# Antibody Fv designs against an ArsR family transcriptional regulator

The target was an ArsR family transcriptional regulator from a Candidatus Bathyarchaeota archaeon.

Target sequence: MSLKGIWRPRPLETLVVELLQKKGGTITDTELLDMLRSLVGDGVSFPELNRTLMNLEIAGLIYVSGPVRGKRRIELKKKS

Starting Fv, numbered sequentially along each chain: VH: QVQLVQSGAEVKKPGASVKVSCKASGYTFTGYFMHWVRQAPGQGLEWIGKILTDSLKTHFNQKFEDRATLTVDRSTSTVYMELSSLRSEDTAVYYCAKVKRFGFAYWGQGTTVTVSS VL: DIQMTQSPSSLSASVGDRVTITCRTSGNEINYIAWYQQKPGKAPKLLIYNINNLADAVPSRFSGSGSGTDYTLTISSLQPEDFATYYCQHLTDLSATFGGGTKVEIK

Here is the predicted structure of the unmutated complex.
């Protein structure tokens, strides 16, 4: 499924996928929040991050697991 | 309206330290990075580093890591940049800056630091 | 460790000319490129963010393009107020790196 063809990502969802690709496909939610805050200075809250992650998981683009020690792991699904 | 207001000009001797302030207003201060950039006379822009205003996490240009210190006073919405062991090459205008979207949309007015023997 | 090579270091042009300034990055990663205008005695002003997006209140004669390692800022029709120095910047989640600058002088 192409990101352009069926799914209409919001800017934050698109950025999250790009950052996951850049970091080798896995990151913790706290690290991701820090990365987002470094690039998008309009303010990214945990509720906004959670909504973004939920949208990406429903779209079948990521896995979210945990928490383990208070941090969730976010993993980009591999292309088939 | 986002505003970044910096402290006034400084004159220092080699070997001293300088501490420049950047007071932020017009947005929720905590949770955003503040960047520092300098520009020597007739030269280009040089990134020094950044600090996240809630966790105090920092990242530095390797050139400055041993001499630069970034601190935050949340009660006054102010970020400080301290540069130690000053040399004449540190003579520059020092700016604070803030990202909006993939770029430094907001800049302080600059603070001139002169290091003279 | 990203290096930014900006060219030319200076140029002279007439009002109405098309001006192109280039930046080359040393990295092959996804690149968030910004462009800034700076006039003497002033802080830099953001012109372009994320390669090709025009910042607020920036005239449409400014544009950005590029991919991979090569990026450009274009002024389609140079105006007298465009006399300034221009900088490219590579922005990441960890760092920001500026190019060396291009001084644009109006004939």
């Amino acid at each position: 499924m192409s990101l352009k063809g069926i799914w209409r990502p919001r800017p934050l969802e698109t950025l999250v996928v790009e950052l996951l690709q850049k970091k080798g496909g896995t990151i913790t939610d706290t690290e991701l929040l820090d990365m987002l805050r470094s690039l998008v200075g309009d303010g990214v809250s945990f509720p906004e991050l959670n909504r973004t992650l939920m949208n990406l998981e429903i779209a079948g683009l990521i896995y979210v697991s945990g928490p383990v020690r208070g941090k969730r792991r976010i993993e980009l699904k591999k292309k088939s | 309206q986002v505003q970044l207001v910096q402290s006034g000009a400084e004159v220092k001797k080699p070997g001293a330290s300088v501490k420049v302030s950047c007071k932020a207003s017009g947005y929720t201060f905590t949770g955003y990075f503040m960047h520092w950039v300098r520009q020597a006379p007739g030269q280009g822009l040089e990134w020094i580093g950044k600090i996240l205003t809630d966790s105090l996490k920092t990242h530095f240009n390797q050139k400055f890591e041993d001499r630069a210190t970034l601190t935050v006073d949340r009660s006054t919405s102010t970020v400080y940049m301290e540069l130690s062991s000053l040399r004449s090459e540190d003579t520059a205008v020092y700016y604070c800056a803030k990202v909006k979207r993939f770029g430094f949309a907001y800049w302080g007015q600059g603070t001139t630091v002169t290091v003279s023997s | 460790d990203i290096q930014m090579t900006q060219s030319p270091s200076s140029l002279s042009a007439s009002v109405g000319d098309r001006v192109t300034i280039t930046c080359r990055t040393s990295g092959n990663e996804i690149n968030y490129i910004a462009w800034y205008q700076q006039k003497p005695g002033k802080a830099p002003k953001l012109l372009i963010y994320n390669i090709n997006n025009l910042a607020d209140a920036v005239p449409s004669r400014f544009s950005g393009s590029g991919s991979g390692t090569d990026y450009t800022l274009t002024i389609s029709s140079l105006q007298p107020e465009d006399f300034a120095t221009y900088y490219c910047q590579h922005l990441t989640d960890l760092s920001a790196t500026f190019g060396g600058g291009t001084k644009v002088e109006i004939k």

All structures were modeled, and every effect on binding is a prediction rather than a measurement.

## CDR-H1, CDR-L3 and the target helix around S38

Trial 1 made heavy-chain F33Y in CDR-H1, where the phenylalanine lay against target R37 and S38. The edit rendered the binder neither more nor less potent in the prediction, so the starting design remained the reference, the best design so far. The tyrosine hydrogen-bonded to target D34 but no longer packed against R37, perhaps an even exchange.

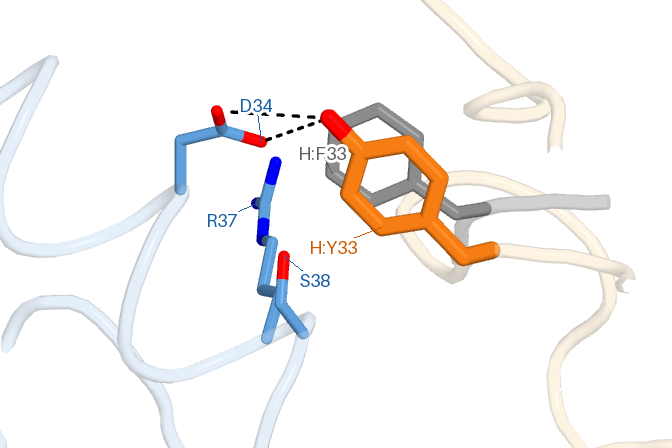
Heavy-chain F33Y near target D34, R37 and S38, with the old side chain gray, the new one orange and target residues blue. Dashes in these pictures mark polar contacts in a single prediction; only those that persist from model to model count as bonds in the text.

Trial 2 combined heavy-chain Y32F, F33Y and F102L with light-chain D93Y. Heavy-chain Y32 had contacted target G41–G43, F33 had met R37 and S38, and F102 had covered L15, L39 and V40. Light-chain D93 had touched target M35 and formed salt bridges with K22 and K23. The edits left the design a stronger predicted binder, and it became the reference. Light-chain Y93 gave up the salt bridges but covered target M35 and L39, while heavy-chain Y33 bonded to D34. Burying nonpolar surface may have outweighed exposed charge pairs, though no edit could be credited alone.

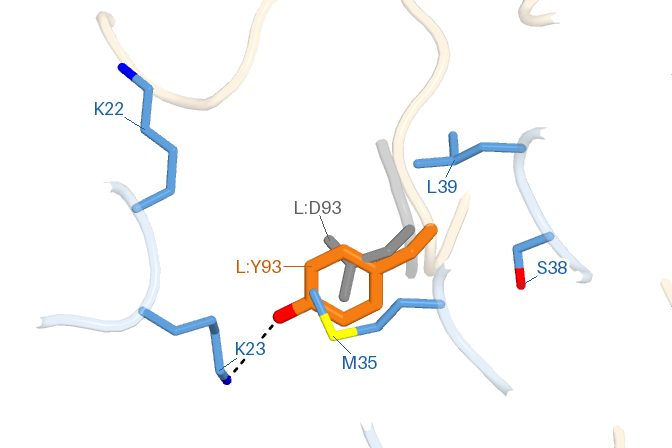
Light-chain D93Y with target K22, K23, M35, S38 and L39.

Trial 3 made light-chain Y93F, removing the hydroxyl from the ring that rested on target M35 and L39. The variant lost predicted affinity and was discarded. Phenylalanine kept the same contacts, and the loss of heavy-chain V99 packing against target V40 offered no clear explanation.

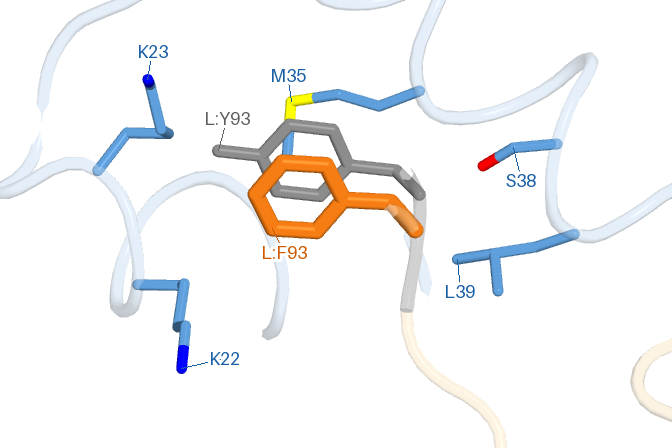
Light-chain Y93F with target K22, K23, M35, S38 and L39.

## CDR-H3 and CDR-L1

Trial 4 made heavy-chain R101Q in CDR-H3, where the arginine only grazed target L39, V40 and D42. By the model's reckoning, the variant was about as good a binder as the reference, which was retained. The glutamine and light-chain Y49 met target P9, while heavy-chain Y33 lost contact with R37. The positive charge appeared dispensable.

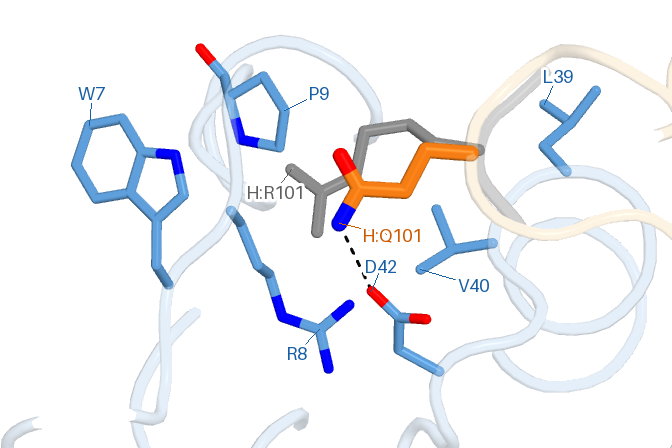
Heavy-chain R101Q with target W7, R8, P9, L39, V40 and D42.

Trial 5 made light-chain E29S in CDR-L1, at a residue in marginal contact with target K22. The edit rendered the binder more potent in the prediction and was carried forward. Serine was equally peripheral, but the backbone of neighboring light-chain I30 gained a hydrogen bond to target K22. The smaller residue may have let the loop settle.

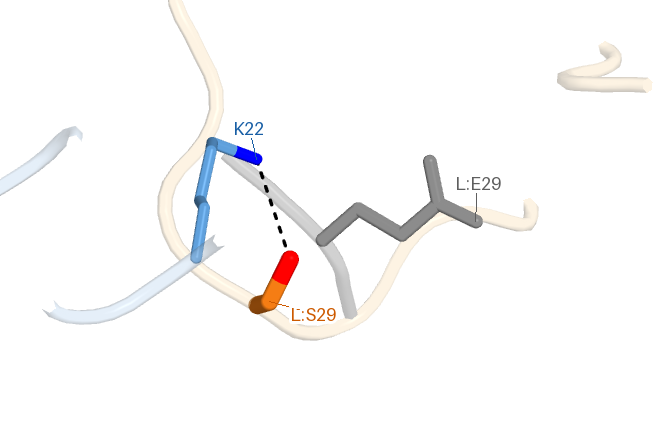
Light-chain E29S near target K22, with the old binder superimposed on the new pose.

Trial 6 made light-chain Y32K. The tyrosine had lain against target L15, E18 and L39 and hydrogen-bonded to E18. The edit left the design a weaker predicted binder and was dropped. Lysine formed a salt bridge with target E18 but abandoned both leucines, and light-chain I30 lost its bond to K22. Charge pairing seemed a poor substitute for a ring serving both polar and nonpolar neighbors.

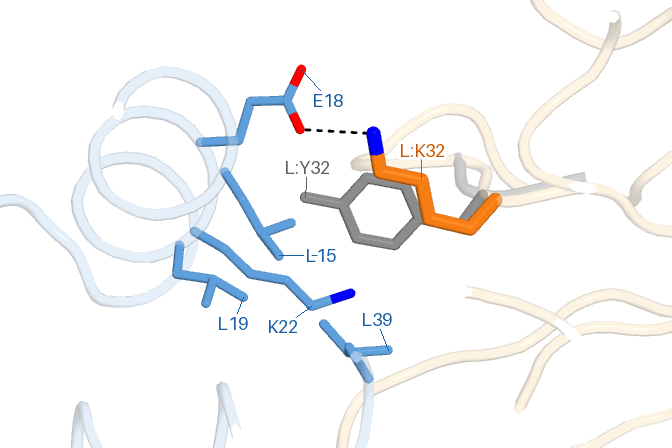
Light-chain Y32K with target L15, E18, L19, K22 and L39.

## The heavy chain and the target V40–V44 loop

Trial 7 combined heavy-chain F32T, K100Y and L102V with light-chain Y93W. Heavy-chain F32 had touched target G41 and G43, K100 had met D42 and shared a backbone hydrogen bond with G41, and L102 had contacted L39. Light-chain Y93 had covered target M35 and L39. The variant lost predicted affinity and was set aside. Heavy-chain T32 and Y100 scarcely reached the loop, and light-chain W93 left target L39 for L19 and K23. Any of these shifts could have contributed.

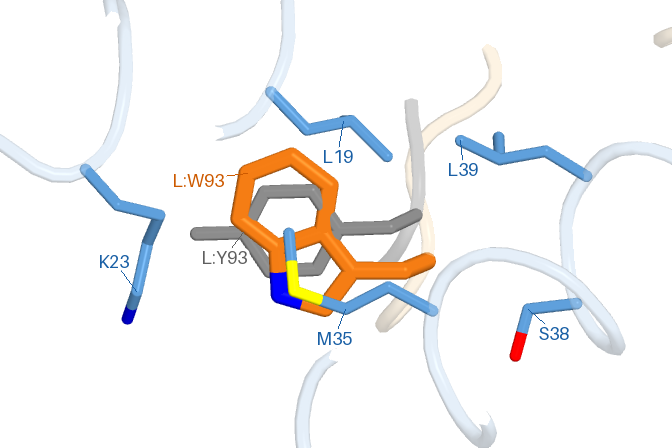
Light-chain Y93W with target L19, K23, M35, S38 and L39.

Trial 8 paired heavy-chain F32E and L52Q. The phenylalanine had rested against target G41 and G43, and the CDR-H2 leucine had only brushed D34. By the model's reckoning, the variant was a stronger binder than the reference and replaced it. Heavy-chain E32 packed against only target G41, and Q52 stayed peripheral. A backbone bond from heavy-chain R101 to target V40 replaced that from K100 to G41. These contacts did not explain the gain.

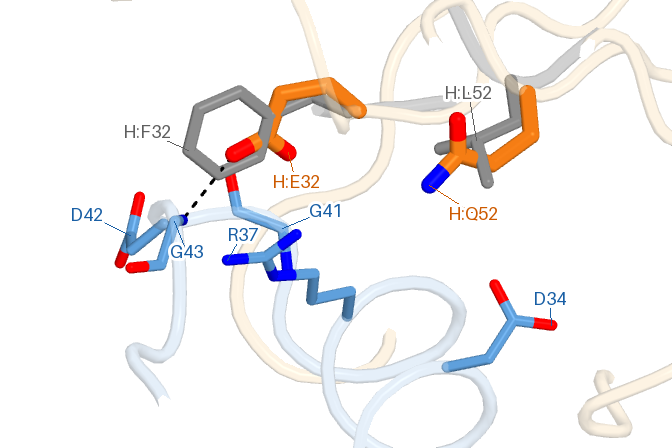
Heavy-chain F32E and L52Q with target D34, R37, G41, D42 and G43.

Trial 9 paired heavy-chain E32H and L102F. The glutamate had touched target G41, and the leucine L15 and L39. The edits rendered the binder less potent in the prediction and were rejected. Histidine bonded to the target G41 backbone, and phenylalanine reproduced the leucine's contacts, but light-chain Y93 lost target L39. Crowding by the larger ring at heavy-chain 102 was one possible cause.

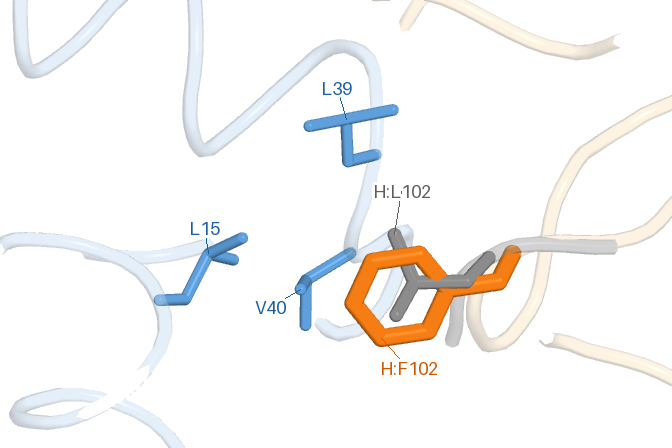
Heavy-chain L102F with target L15, L39 and V40.

Trial 10 made heavy-chain E32Y, restoring the starting residue where glutamate had packed only against target G41. The edit left the design a stronger predicted binder, and it became the reference. Tyrosine lay along target R37, V40, G41 and D42 and hydrogen-bonded to the backbone of G43 and V44. The heavy-chain G31 backbone also bonded to target R37. This glycine-rich target loop exposed its backbone, which probably suited a flat ring tipped with a hydroxyl.

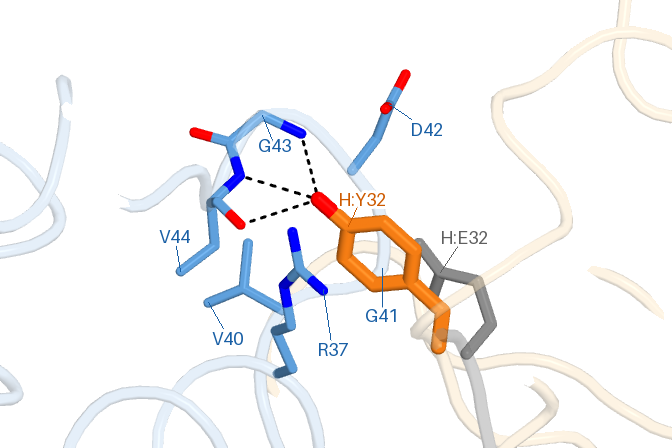
Heavy-chain E32Y with target R37 and V40–V44.

Trial 11 paired heavy-chain Y32V and Y33N. The first tyrosine had spanned the target loop, and the second had contacted target S38 and bonded to D34. The variant lost a large amount of predicted affinity and was discarded. Valine hardly reached the loop, and asparagine kept only target S38. Both replacements were probably too short, although their effects were not separated.

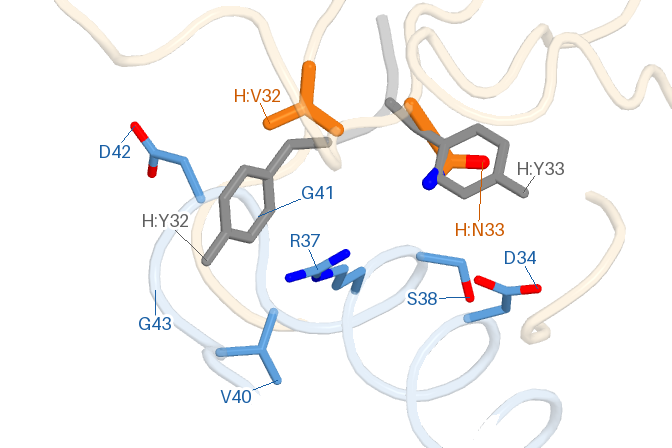
Heavy-chain Y32V and Y33N with target D34, R37, S38 and V40–G43.

Trial 12 combined heavy-chain Y32F, V99I and L102T with light-chain T92I. Heavy-chain Y32 had bonded to the target loop, V99 had met target L39 and V40, and L102 had met L15 and L39. Light-chain T92 had merely skirted target L39. By the model's reckoning, the variant was a far weaker binder than the reference, which stood. Heavy-chain F32 lacked the bonds to target G43 and V44, while I99 and T102 lost their nonpolar packing. A new salt bridge from heavy-chain K98 to target D42 apparently could not compensate.

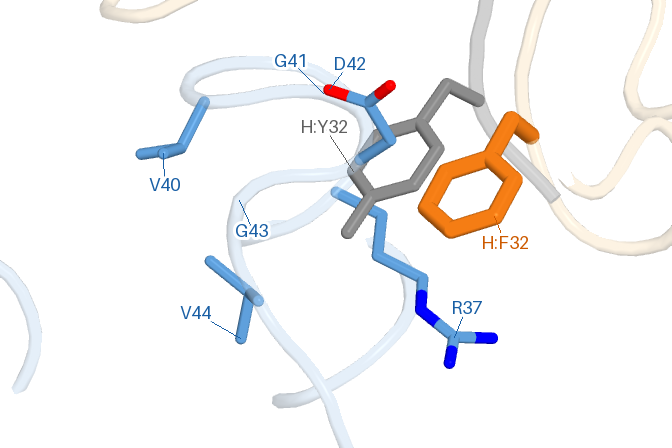
Heavy-chain Y32F with target R37 and V40–V44.

## The light chain and the surface around target L39

Trial 13 combined light-chain I30L, Y32I, T92D and Y93W. Light-chain I30 had contacted target E18, Q21 and K22, Y32 had engaged L15, E18 and L39, T92 had grazed L39, and Y93 had covered M35 and L39. The edits rendered the binder less potent in the prediction and were not kept. Light-chain I32 retained only target L39, while W93 shifted toward L19, K22 and K23 and lost its backbone bond to S38. New contacts from light-chain L30, including target R10 and L19, seemingly did not offset these losses.

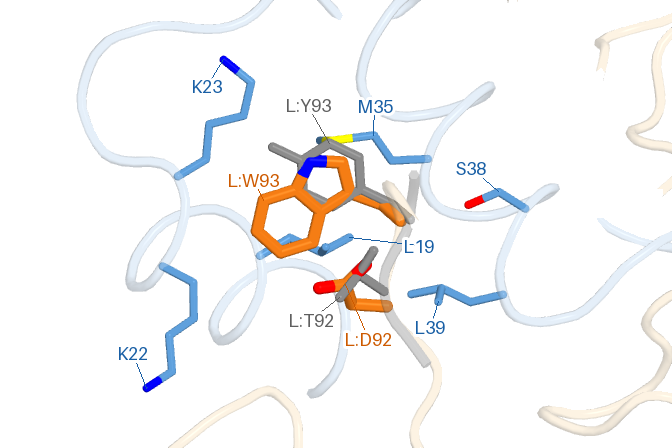
Light-chain Y93W and T92D with target L19, K22, K23, M35, S38 and L39.

Trial 14 paired heavy-chain Y32F with light-chain Y93D, replacing the tyrosines at the target loop and at target M35 and L39, respectively. The edits left the design a weaker predicted binder and were dropped. Phenylalanine again lacked the loop hydrogen bonds. Aspartate recovered the salt bridges to target K22 and K23 but lost L39 and the backbone bond to S38. Either edit, or both, could have been responsible.

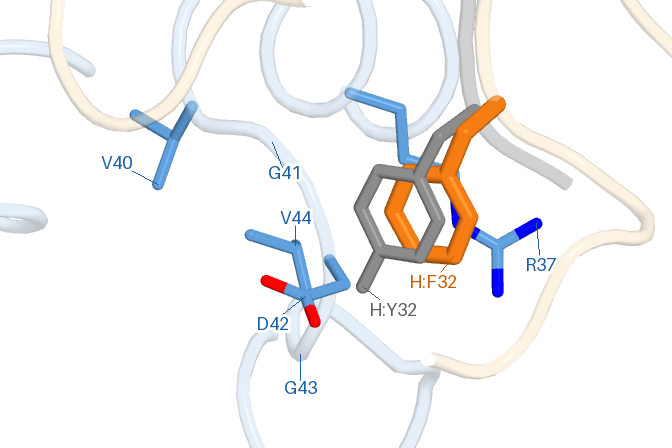
Heavy-chain Y32F with target R37 and V40–V44.

Trial 15 repeated light-chain Y93F on the current reference, whose tyrosine still contacted target M35, S38 and L39. The variant roughly kept its predicted affinity, and the reference was unchanged. Phenylalanine retained only target M35, so the contacts did not explain the tolerance. Given trial 3, the hydroxyl's value may have depended on the surrounding design.

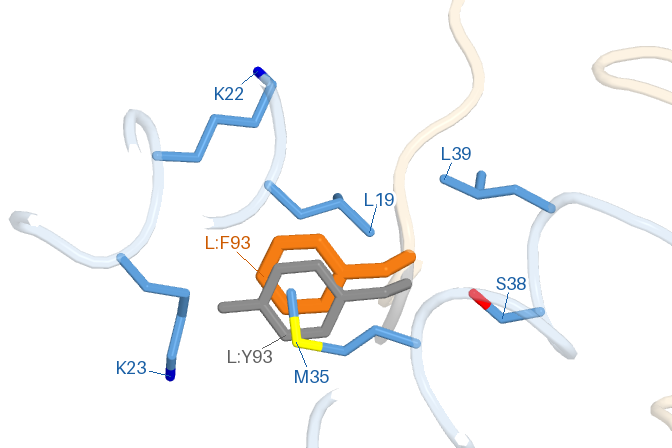
Light-chain Y93F with target L19, K22, K23, M35, S38 and L39.

## The interface as a whole

The best design came from trial 10. It carried heavy-chain F33Y, L52Q and F102L and light-chain E29S and D93Y. It was predicted to bind far better than the starting design, with a confidently modeled interface.

Its sequence was: VH: QVQLVQSGAEVKKPGASVKVSCKASGYTFTGYYMHWVRQAPGQGLEWIGKIQTDSLKTHFNQKFEDRATLTVDRSTSTVYMELSSLRSEDTAVYYCAKVKRLGFAYWGQGTTVTVSS VL: DIQMTQSPSSLSASVGDRVTITCRTSGNSINYIAWYQQKPGKAPKLLIYNINNLADAVPSRFSGSGSGTDYTLTISSLQPEDFATYYCQHLTYLSATFGGGTKVEIK

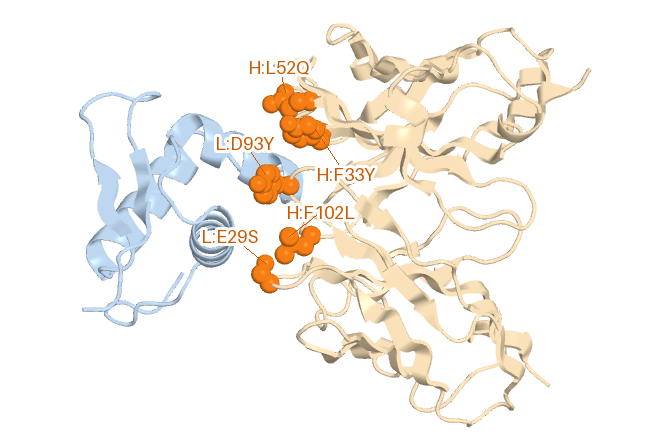
The final complex, with the target pale blue, the binder pale orange and side chains that differ from the start as orange spheres.

The predictions favored nonpolar cover over target L15, M35, L39 and V40, with hydrogen bonds around it. Heavy-chain V99 and L102 and light-chain L91 supplied aliphatic packing. Light-chain 32 favored tyrosine, which reached both target leucines and E18. Light-chain 93 favored a single aromatic ring, with tyrosine the safer choice, and light-chain 29 favored serine over glutamate.

Heavy-chain 32 favored tyrosine, whose hydroxyl could reach the backbone of the target loop. Tyrosine and phenylalanine both served at heavy-chain 33, and heavy-chain 101 tolerated glutamine.

The predictions argued against trading aromatic packing for salt bridges to target E18, K22 or K23. They also disfavored short side chains at heavy-chain 32, 33 and 102 and tryptophan at light-chain 93, although those were tested only alongside other edits.